The surface this nanobody covers on its target, a MoaD/ThiS family protein from a Hyphomicrobiales bacterium, combines strands, neighboring loops and a short helical stretch. It offers a mix of aromatic, aliphatic and charged side chains.

Target sequence: MKITFKTGGMIADILPEGCDDDQTVLDLPDGAVITQAMAQLGLPEDDFYLVILNDVVCPKKARATTRLSDGDELGIYPPLKGG

Starting nanobody: QVQLQESGGGLVAAGGSLRLSCAASGNNFRILLEGWYRQAPGKERELVASIDFDGDTNYADSVKGRFTISRDNAKNTVYLAMASLKPEDTAVYYCAAWTVDPRAVRITRKNISFYWGQGTQVTVSS

The predicted pose of the binder on its target:
């Protein structure tokens, strides 16, 4: 299945060359959950990331059990670097 | 604009307790996620504790059972109760928050914001 991955801050800086600065299409196994998408992107399961699925915040407790669907929009936003 | 103001830091003997406070002030914000980071000299800033909009908490393994995060929504203030303090807890402690425009129906990257506090020093002596 395919989803739109959206991000910002330092995560956007590490996206593959040729992507928009702030989003890309992510190809996932059918039935993948949010934590699997994060793992495929090489992102740690940090408590302080803001995760937004289809314009609704997804809290940490729900990420391992929230299944993605084809055409979903998943935003993952890191804290800004300190100081 | 939102401002985060930490207080409650200081010098404390090992085994002692402190309570940090972080008051959020400003206009036109709703808090989505709050937490405490710390940064010891020569180390990276690390997440210590967090509390989300549902009240669910999480803790770093190094502080679990000793620290408690809590929130007073009426005061827009988050607290970190620190007990059984060790010299290894010595650090600058930073409050952090993700916020959204309270008028937002949809939460998008265009209406969210992230803030750091200025930090408060905690020093634990032997």
């Amino acid at each position: 299945m395919k989803i739109t991955f959206k991000t910002g801050g330092m995560i956007a800086d590490i996206l593959p060359e040729g992507c928009d600065d702030d989003q890309t299409v992510l190809d996932l196994p059918d039935g993948a959950v949010i934590t699997q998408a994060m793992a495929q992107l090489g992102l740690p399961e940090d408590d302080f990331y803001l995760v937004i699925l289809n314009d609704v915040v997804c809290p940490k407790k729900a990420r391992a059990t929230t299944r993605l669907s084809d055409g979903d929009e998943l935003g993952i936003y890191p804290p800004l670097k300190g100081g | 604009q939102v401002q985060l103001q930490e207080s409650g830091g200081g010098l404390v003997a090992a085994g002692g307790s402190l309570r940090l406070s972080c008051a959020a002030s400003g206009n036109n914000f709703r808090i989505l996620l709050e937490g405490w980071y710390r940064q010891a000299p020569g180390k990276e800033r690390e997440l210590v504790a967090s509390i989300d909009f549902d009240g669910d908490t999480n803790y770093a393994d190094s502080v679990k059972g000793r620290f408690t995060i809590s929130r007073d929504n009426a005061k827009n203030t988050v607290y970190l109760a620190m007990a059984s303090l060790k010299p290894e807890d010595t650090a600058v402690y930073y409050c952090a928050a993700w916020t959204v425009d309270p008028r937002a129906v949809r939460i998008t990257r265009k209406n969210i914001s992230f803030y750091w506090g200025q930090g408060t020093q905690v020093t634990v002596s032997s």

Residues are numbered sequentially along each chain, not by an antibody scheme. All structures here are computed, and every effect on binding reflects a prediction model's judgment of the interface, not a measurement. Each design is built on and compared with the best so far, called the reference.

Problem: What do N58S, W98F and K110A do together? In the starting binder, CDR2's Asn58 touches target Asp47, and CDR3's Lys110 has no steady contact. Trp98, also in CDR3, packs against target Phe48, Leu50, Tyr77 and Pro78 and hydrogen-bonds to the Phe48 backbone.

Solution: The design outperforms the start in silico and becomes the reference. Ser58 hydrogen-bonds to target Lys60, while Ala110 makes no steady contact. Phe98 gives up the hydrogen bond but keeps the packing and adds target Leu80. The smaller ring may fit better, though this design cannot separate the three substitutions.

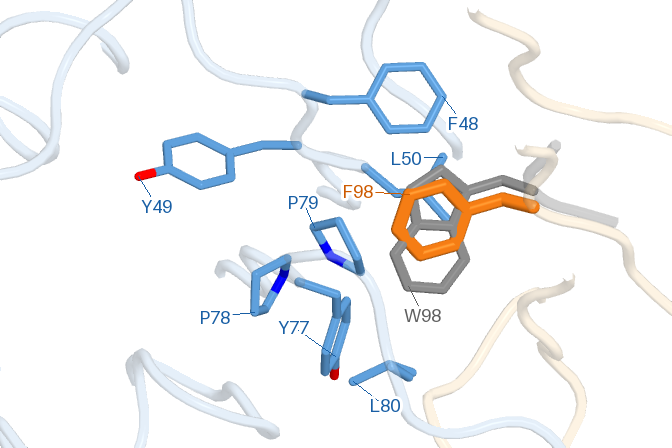
W98F beside target Phe48, Leu50, Tyr77, Pro78 and Leu80, with the old side chain gray, the new one orange and target residues blue. Each close-up shows one of several predicted models, with close polar atoms joined by dashes; the description keeps to bonds found in a majority of the models.

Problem: CDR3's Ile112 rests on target Leu50, Tyr77 and Leu80. What happens with its isomer, in I112L?

Solution: Predicted affinity decreases, and Ile112 stays. Leucine keeps Leu50 and Tyr77, but both it and binder Phe98 lose Leu80. The shifted branch point may loosen the packing in this setting.

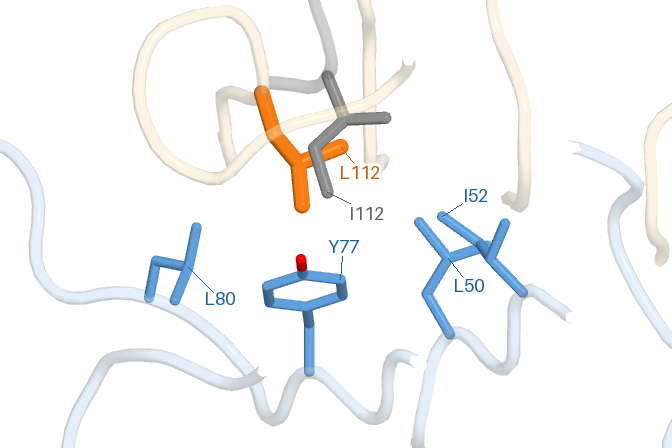
I112L with target Leu50, Ile52, Tyr77 and Leu80.

Problem: Binder Phe98 sits among target Phe48, Leu50, Tyr77, Pro78 and Leu80. How does F98Y, which adds a hydroxyl, fare?

Solution: It ties in silico, so Phe98 remains. Tyrosine keeps those contacts and hydrogen-bonds to the Pro78 backbone. The new bond may only repay the cost of taking the hydroxyl out of water.

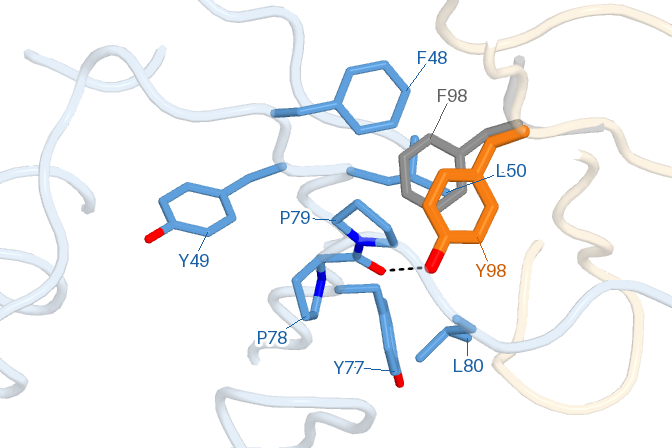
F98Y among target Phe48, Leu50, Tyr77, Pro78 and Leu80.

Problem: CDR3's Ala96 only grazes target Phe48. What follows when A96G removes its methyl group?

Solution: The design underperforms in silico and is dropped. Glycine also grazes Phe48, but binder Leu33 loses target Leu50 and binder Phe98 loses target Leu80. A more flexible base for CDR3 could explain these indirect losses.

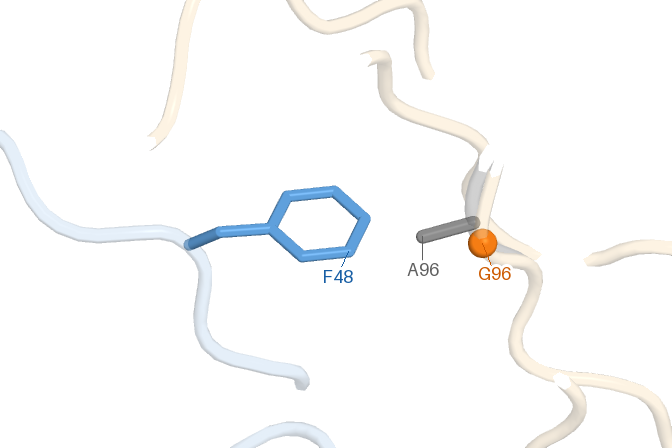
A96G next to target Phe48.

Problem: CDR3's Ile107 packs against target Ile52 and Val57, and its backbone hydrogen-bonds to that of target Asp55. What does I107V do?

Solution: Predicted affinity increases, making this the new reference. Valine keeps the same partners, so the contacts don't explain the gain. It may preserve the branched shape that suits backbone pairing while fitting more easily.

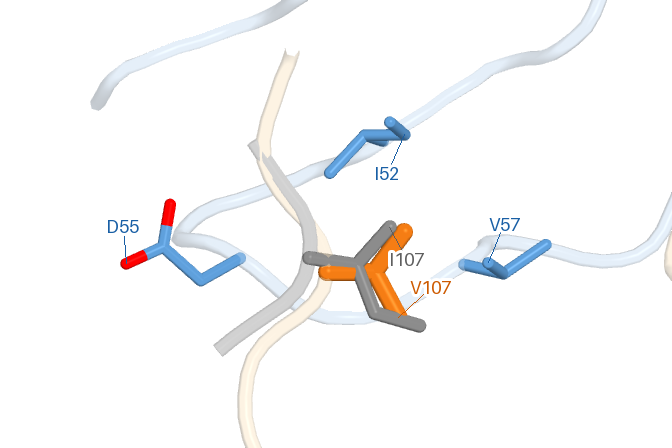
I107V with target Ile52, Asp55 and Val57.

Problem: CDR3's Phe114 lies against target Phe48, Pro79 and Leu80. How does F114Y compare?

Solution: It underperforms the reference in silico, so Phe114 is kept. Tyrosine holds Phe48 and Pro79 but loses Leu80, as does binder Phe98. Unlike at position 98, the hydroxyl finds no hydrogen-bond partner on the target, and it may disturb the nonpolar packing.

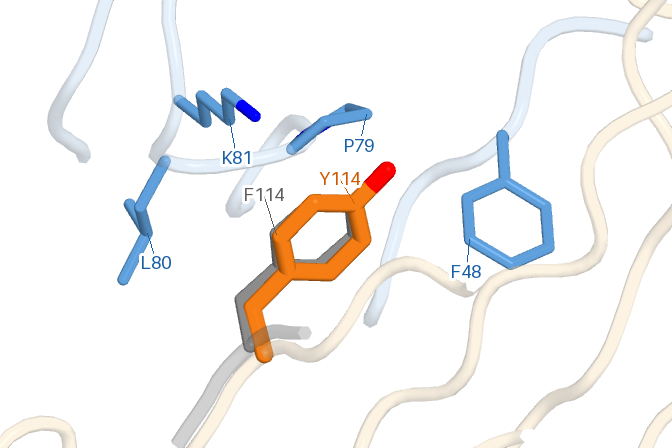
F114Y with target Phe48, Pro79, Leu80 and Lys81.

Problem: What comes of combining E34M, D54N and R109S? CDR1's Glu34 brushes target Phe48, and CDR2's Asp54 touches target Pro59 and forms a salt bridge with Lys61. CDR3's Arg109 forms a salt bridge with target Asp22, hydrogen-bonds to the Thr7 backbone and leans on Tyr77.

Solution: Predicted affinity decreases sharply, and none of the three is kept. Met34 still brushes Phe48, Asn54 hardly reaches Pro59, and Ser109 retains only Tyr77. The lost polar contacts are plausible causes, but no single substitution can be blamed here.

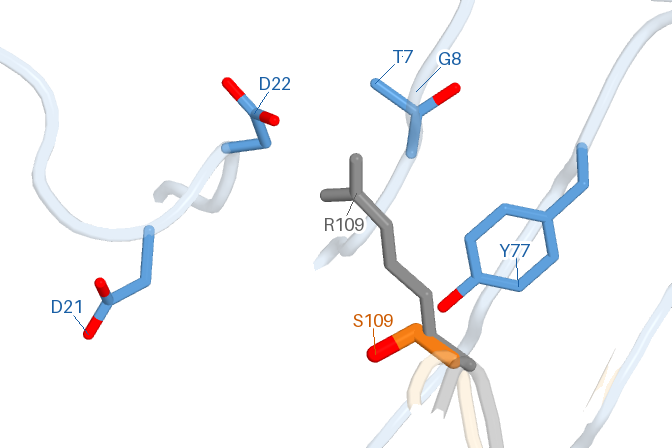
R109S with target Thr7, Asp22 and Tyr77.

Problem: With F114I, the binder's ring against target Phe48, Pro79 and Leu80 becomes a branched aliphatic group. What is the effect?

Solution: The design underperforms by a wide margin in silico and is discarded. Isoleucine reaches only Pro79. Taken with the tyrosine result, this suggests that the site needs both the reach of a ring and a nonpolar tip.

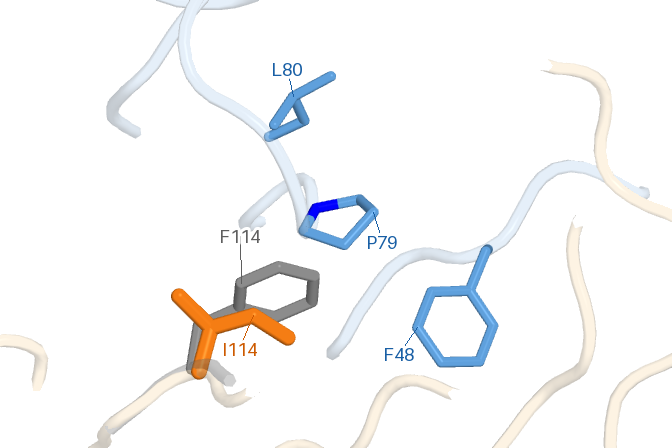
F114I with target Phe48, Pro79 and Leu80.

Problem: CDR2's Asp56 hydrogen-bonds to the backbone of target Lys61. What does D56Y bring?

Solution: Predicted affinity holds steady, and the reference stands. Tyrosine packs along target Lys60 and Lys61, apparently an even trade for the hydrogen bond.

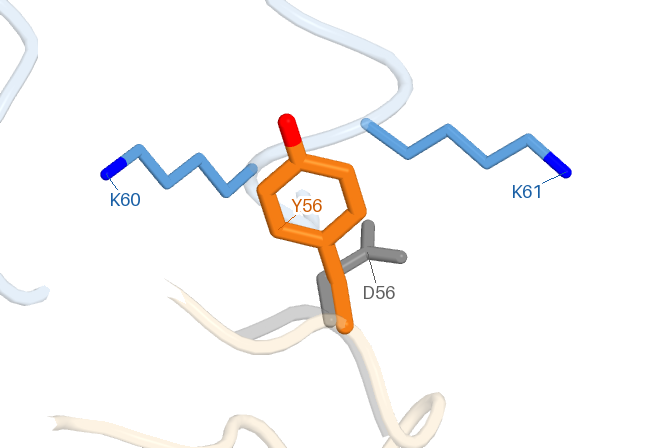
D56Y beside target Lys60 and Lys61.

Problem: What happens when F98I places an aliphatic side chain in the binder's slot among target Phe48, Leu50, Tyr77, Pro78 and Leu80?

Solution: Predicted affinity decreases steeply, so Phe98 stays. Isoleucine keeps only Phe48 and Leu50, and binder Phe114 loses its hold on Phe48. Hydrophobicity alone seems insufficient without a ring to span the site.

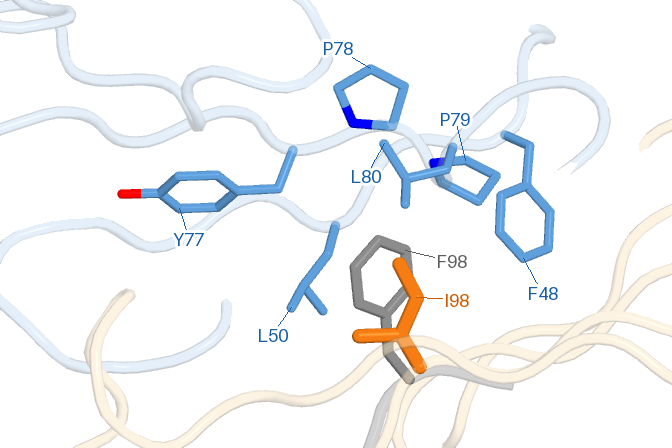
F98I among target Phe48, Leu50, Tyr77, Pro78 and Leu80.

Problem: Binder Asp54 touches target Pro59 and pairs with Lys61. How does the uncharged D54L perform?

Solution: It matches the reference in silico and is not adopted. Leucine keeps Pro59, while binder Asp56 takes over the salt bridge to Lys61. The charge at 54 looks dispensable, at least with another acid nearby.

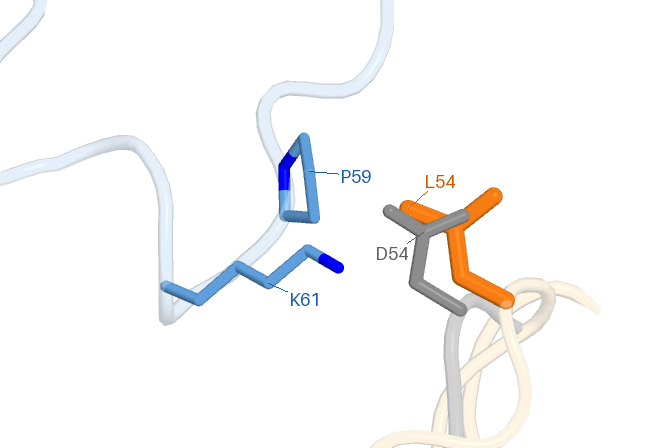
D54L with target Pro59 and Lys61.

Problem: F98W restores the binder's original residue where phenylalanine touches target Phe48, Leu50, Tyr77, Pro78 and Leu80. What does this change do alone?

Solution: The design underperforms in silico, leaving Phe98 in place. Tryptophan regains its hydrogen bond to the Phe48 backbone but loses Leu80. This supports a role for W98F in the first gain, and suggests that a six-membered ring fits better than either tryptophan or isoleucine.

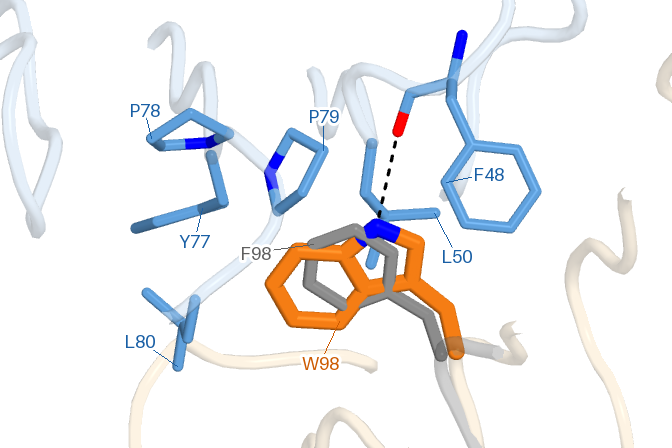
F98W among target Phe48, Leu50, Tyr77, Pro78 and Leu80.

Problem: Binder Arg109 reaches target Asp22, Tyr77 and the Thr7 backbone. What does R109K change?

Solution: Predicted affinity is essentially unchanged, and arginine is retained. Lysine reproduces all of these interactions, probably because it is also long and positively charged.

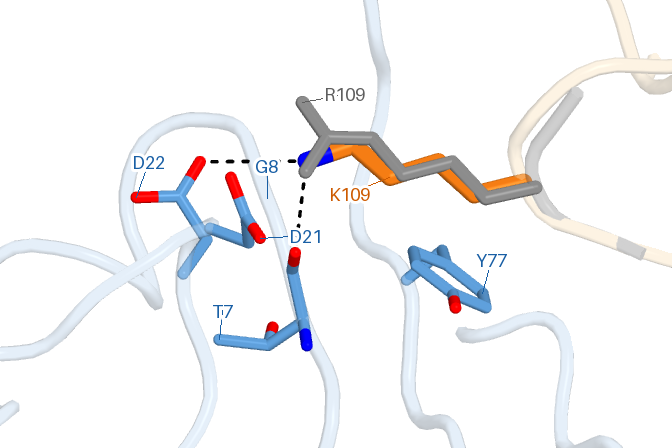
R109K with target Thr7, Asp22 and Tyr77.

Problem: What about R109H, which offers the same target residues, Thr7, Asp22 and Tyr77, a ring in place of the binder's arginine?

Solution: In silico it underperforms badly and is set aside. Short and mostly neutral, histidine keeps only Tyr77, just as serine did. Length and charge seem to matter here, which makes R109S a likely contributor to the earlier drop.

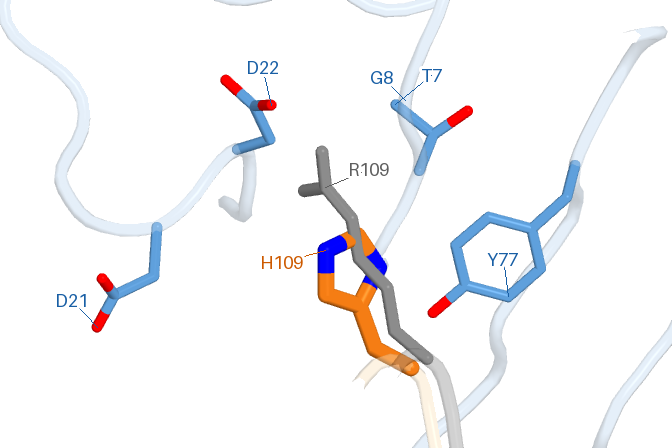
R109H with target Thr7, Asp22 and Tyr77.

Problem: CDR1's Leu33 packs against target Phe48 and Leu50. How does the larger side chain of L33Y fare?

Solution: Predicted affinity decreases, so leucine remains. Tyrosine trades Leu50 for target Tyr49, and binder Asp54 loses its salt bridge to target Lys61. The ring may be too bulky to settle where leucine does.

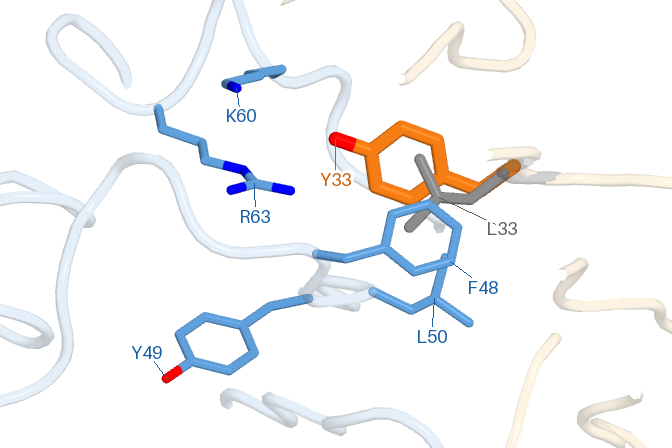
L33Y with target Phe48, Tyr49, Leu50, Lys60 and Arg63.

Problem: D56G removes the binder side chain that hydrogen-bonds to the backbone of target Lys61. What is the result?

Solution: The design outperforms in silico and takes over as the reference. Glycine itself only skims target Lys60, but binder Ser50 now hydrogen-bonds to that lysine, and binder Asp52 packs against it and Pro59. Glycine may let CDR2 settle in a way that neither aspartate nor tyrosine allows.

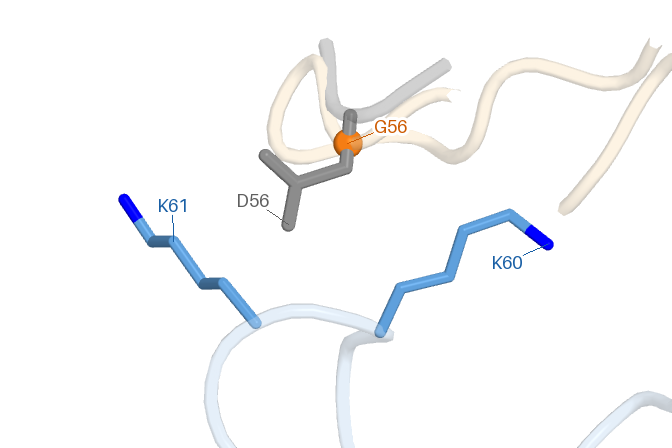
D56G beside target Lys60 and Lys61.

Problem: CDR3's Arg103 has no steady contact with the target. What does reversing its charge with R103D do?

Solution: Predicted affinity stays level, and the substitution is not kept. Aspartate makes no steady contact either, so the charge probably sits too far away to matter.

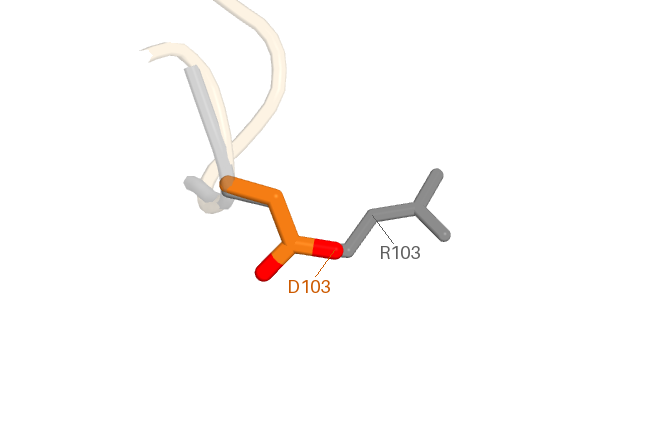
R103D, with no target residue close enough to be drawn.

Problem: How do A104V, N111S and I112L fare together in CDR3? Ala104 and Asn111 have no steady target contact, while Ile112 now rests on target Leu50 and Tyr77.

Solution: The design draws level in silico, and the reference is unchanged. Val104 and Ser111 form no lasting contacts, while Leu112 keeps both partners and adds target Ile52. Since I112L alone lowered predicted affinity earlier, its effect may depend on the surrounding sequence or be offset by its companions.

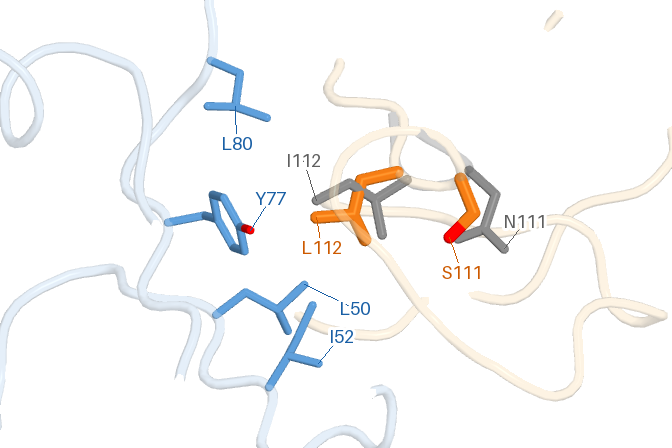
I112L and N111S with target Leu50, Ile52, Tyr77 and Leu80.

Problem: CDR2's Tyr59 makes only glancing contact with target Asp46. What happens when Y59F removes its hydroxyl?

Solution: Predicted affinity is about the same, and Tyr59 stays. Phenylalanine has no steady target contact, suggesting that the hydroxyl contributes little.

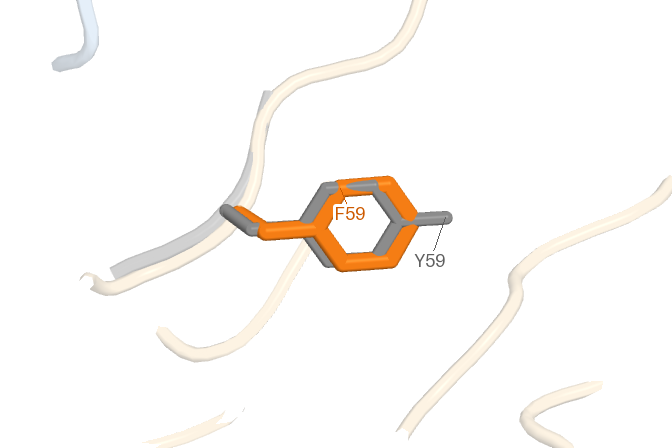
Y59F, with no target residue near enough to be drawn.

The best design overall carries D56G, N58S, W98F, I107V and K110A. It far outperforms the start in silico, and its interface is predicted with confidence.

Final nanobody: QVQLQESGGGLVAAGGSLRLSCAASGNNFRILLEGWYRQAPGKERELVASIDFDGGTSYADSVKGRFTISRDNAKNTVYLAMASLKPEDTAVYYCAAFTVDPRAVRVTRANISFYWGQGTQVTVSS

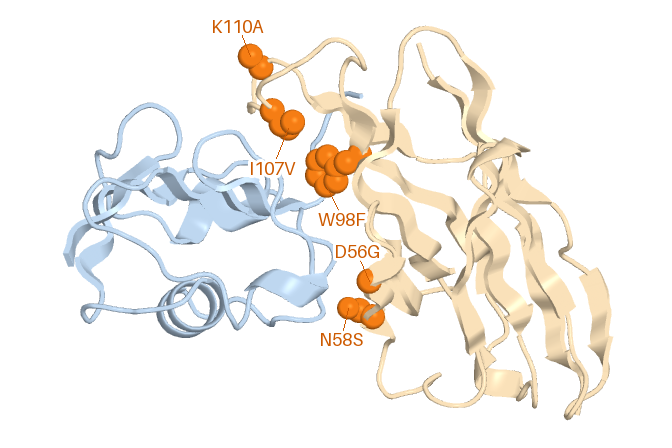
The whole final complex, with the target pale blue, the binder pale orange and side chains that differ from the start as orange spheres.

Above all, the predictions favor close nonpolar packing on target Phe48, Leu50, Tyr77, Pro78, Pro79 and Leu80. That means phenylalanine or tyrosine at binder position 98 and phenylalanine at 114, supported by Leu33, Ala96 and Ile112. Next to this patch, they favor a compact valine at binder 107, touching target Ile52 and Val57 and pairing its backbone with Asp55.

At the edges, the predictions favor glycine at binder 56, near target Lys60, and arginine or lysine at binder 109. The reason for the latter is less certain, because in the final model Arg109 packs on target Tyr77 and Leu80 without the salt bridge to Asp22. Binder positions 54, 59 and 103 tolerate the single substitutions tried. The changes to avoid, by these predictions, are isoleucine at 98 or 114 and histidine (probably also serine) at 109, followed by tryptophan at 98, tyrosine at 33 or 114, and glycine at 96.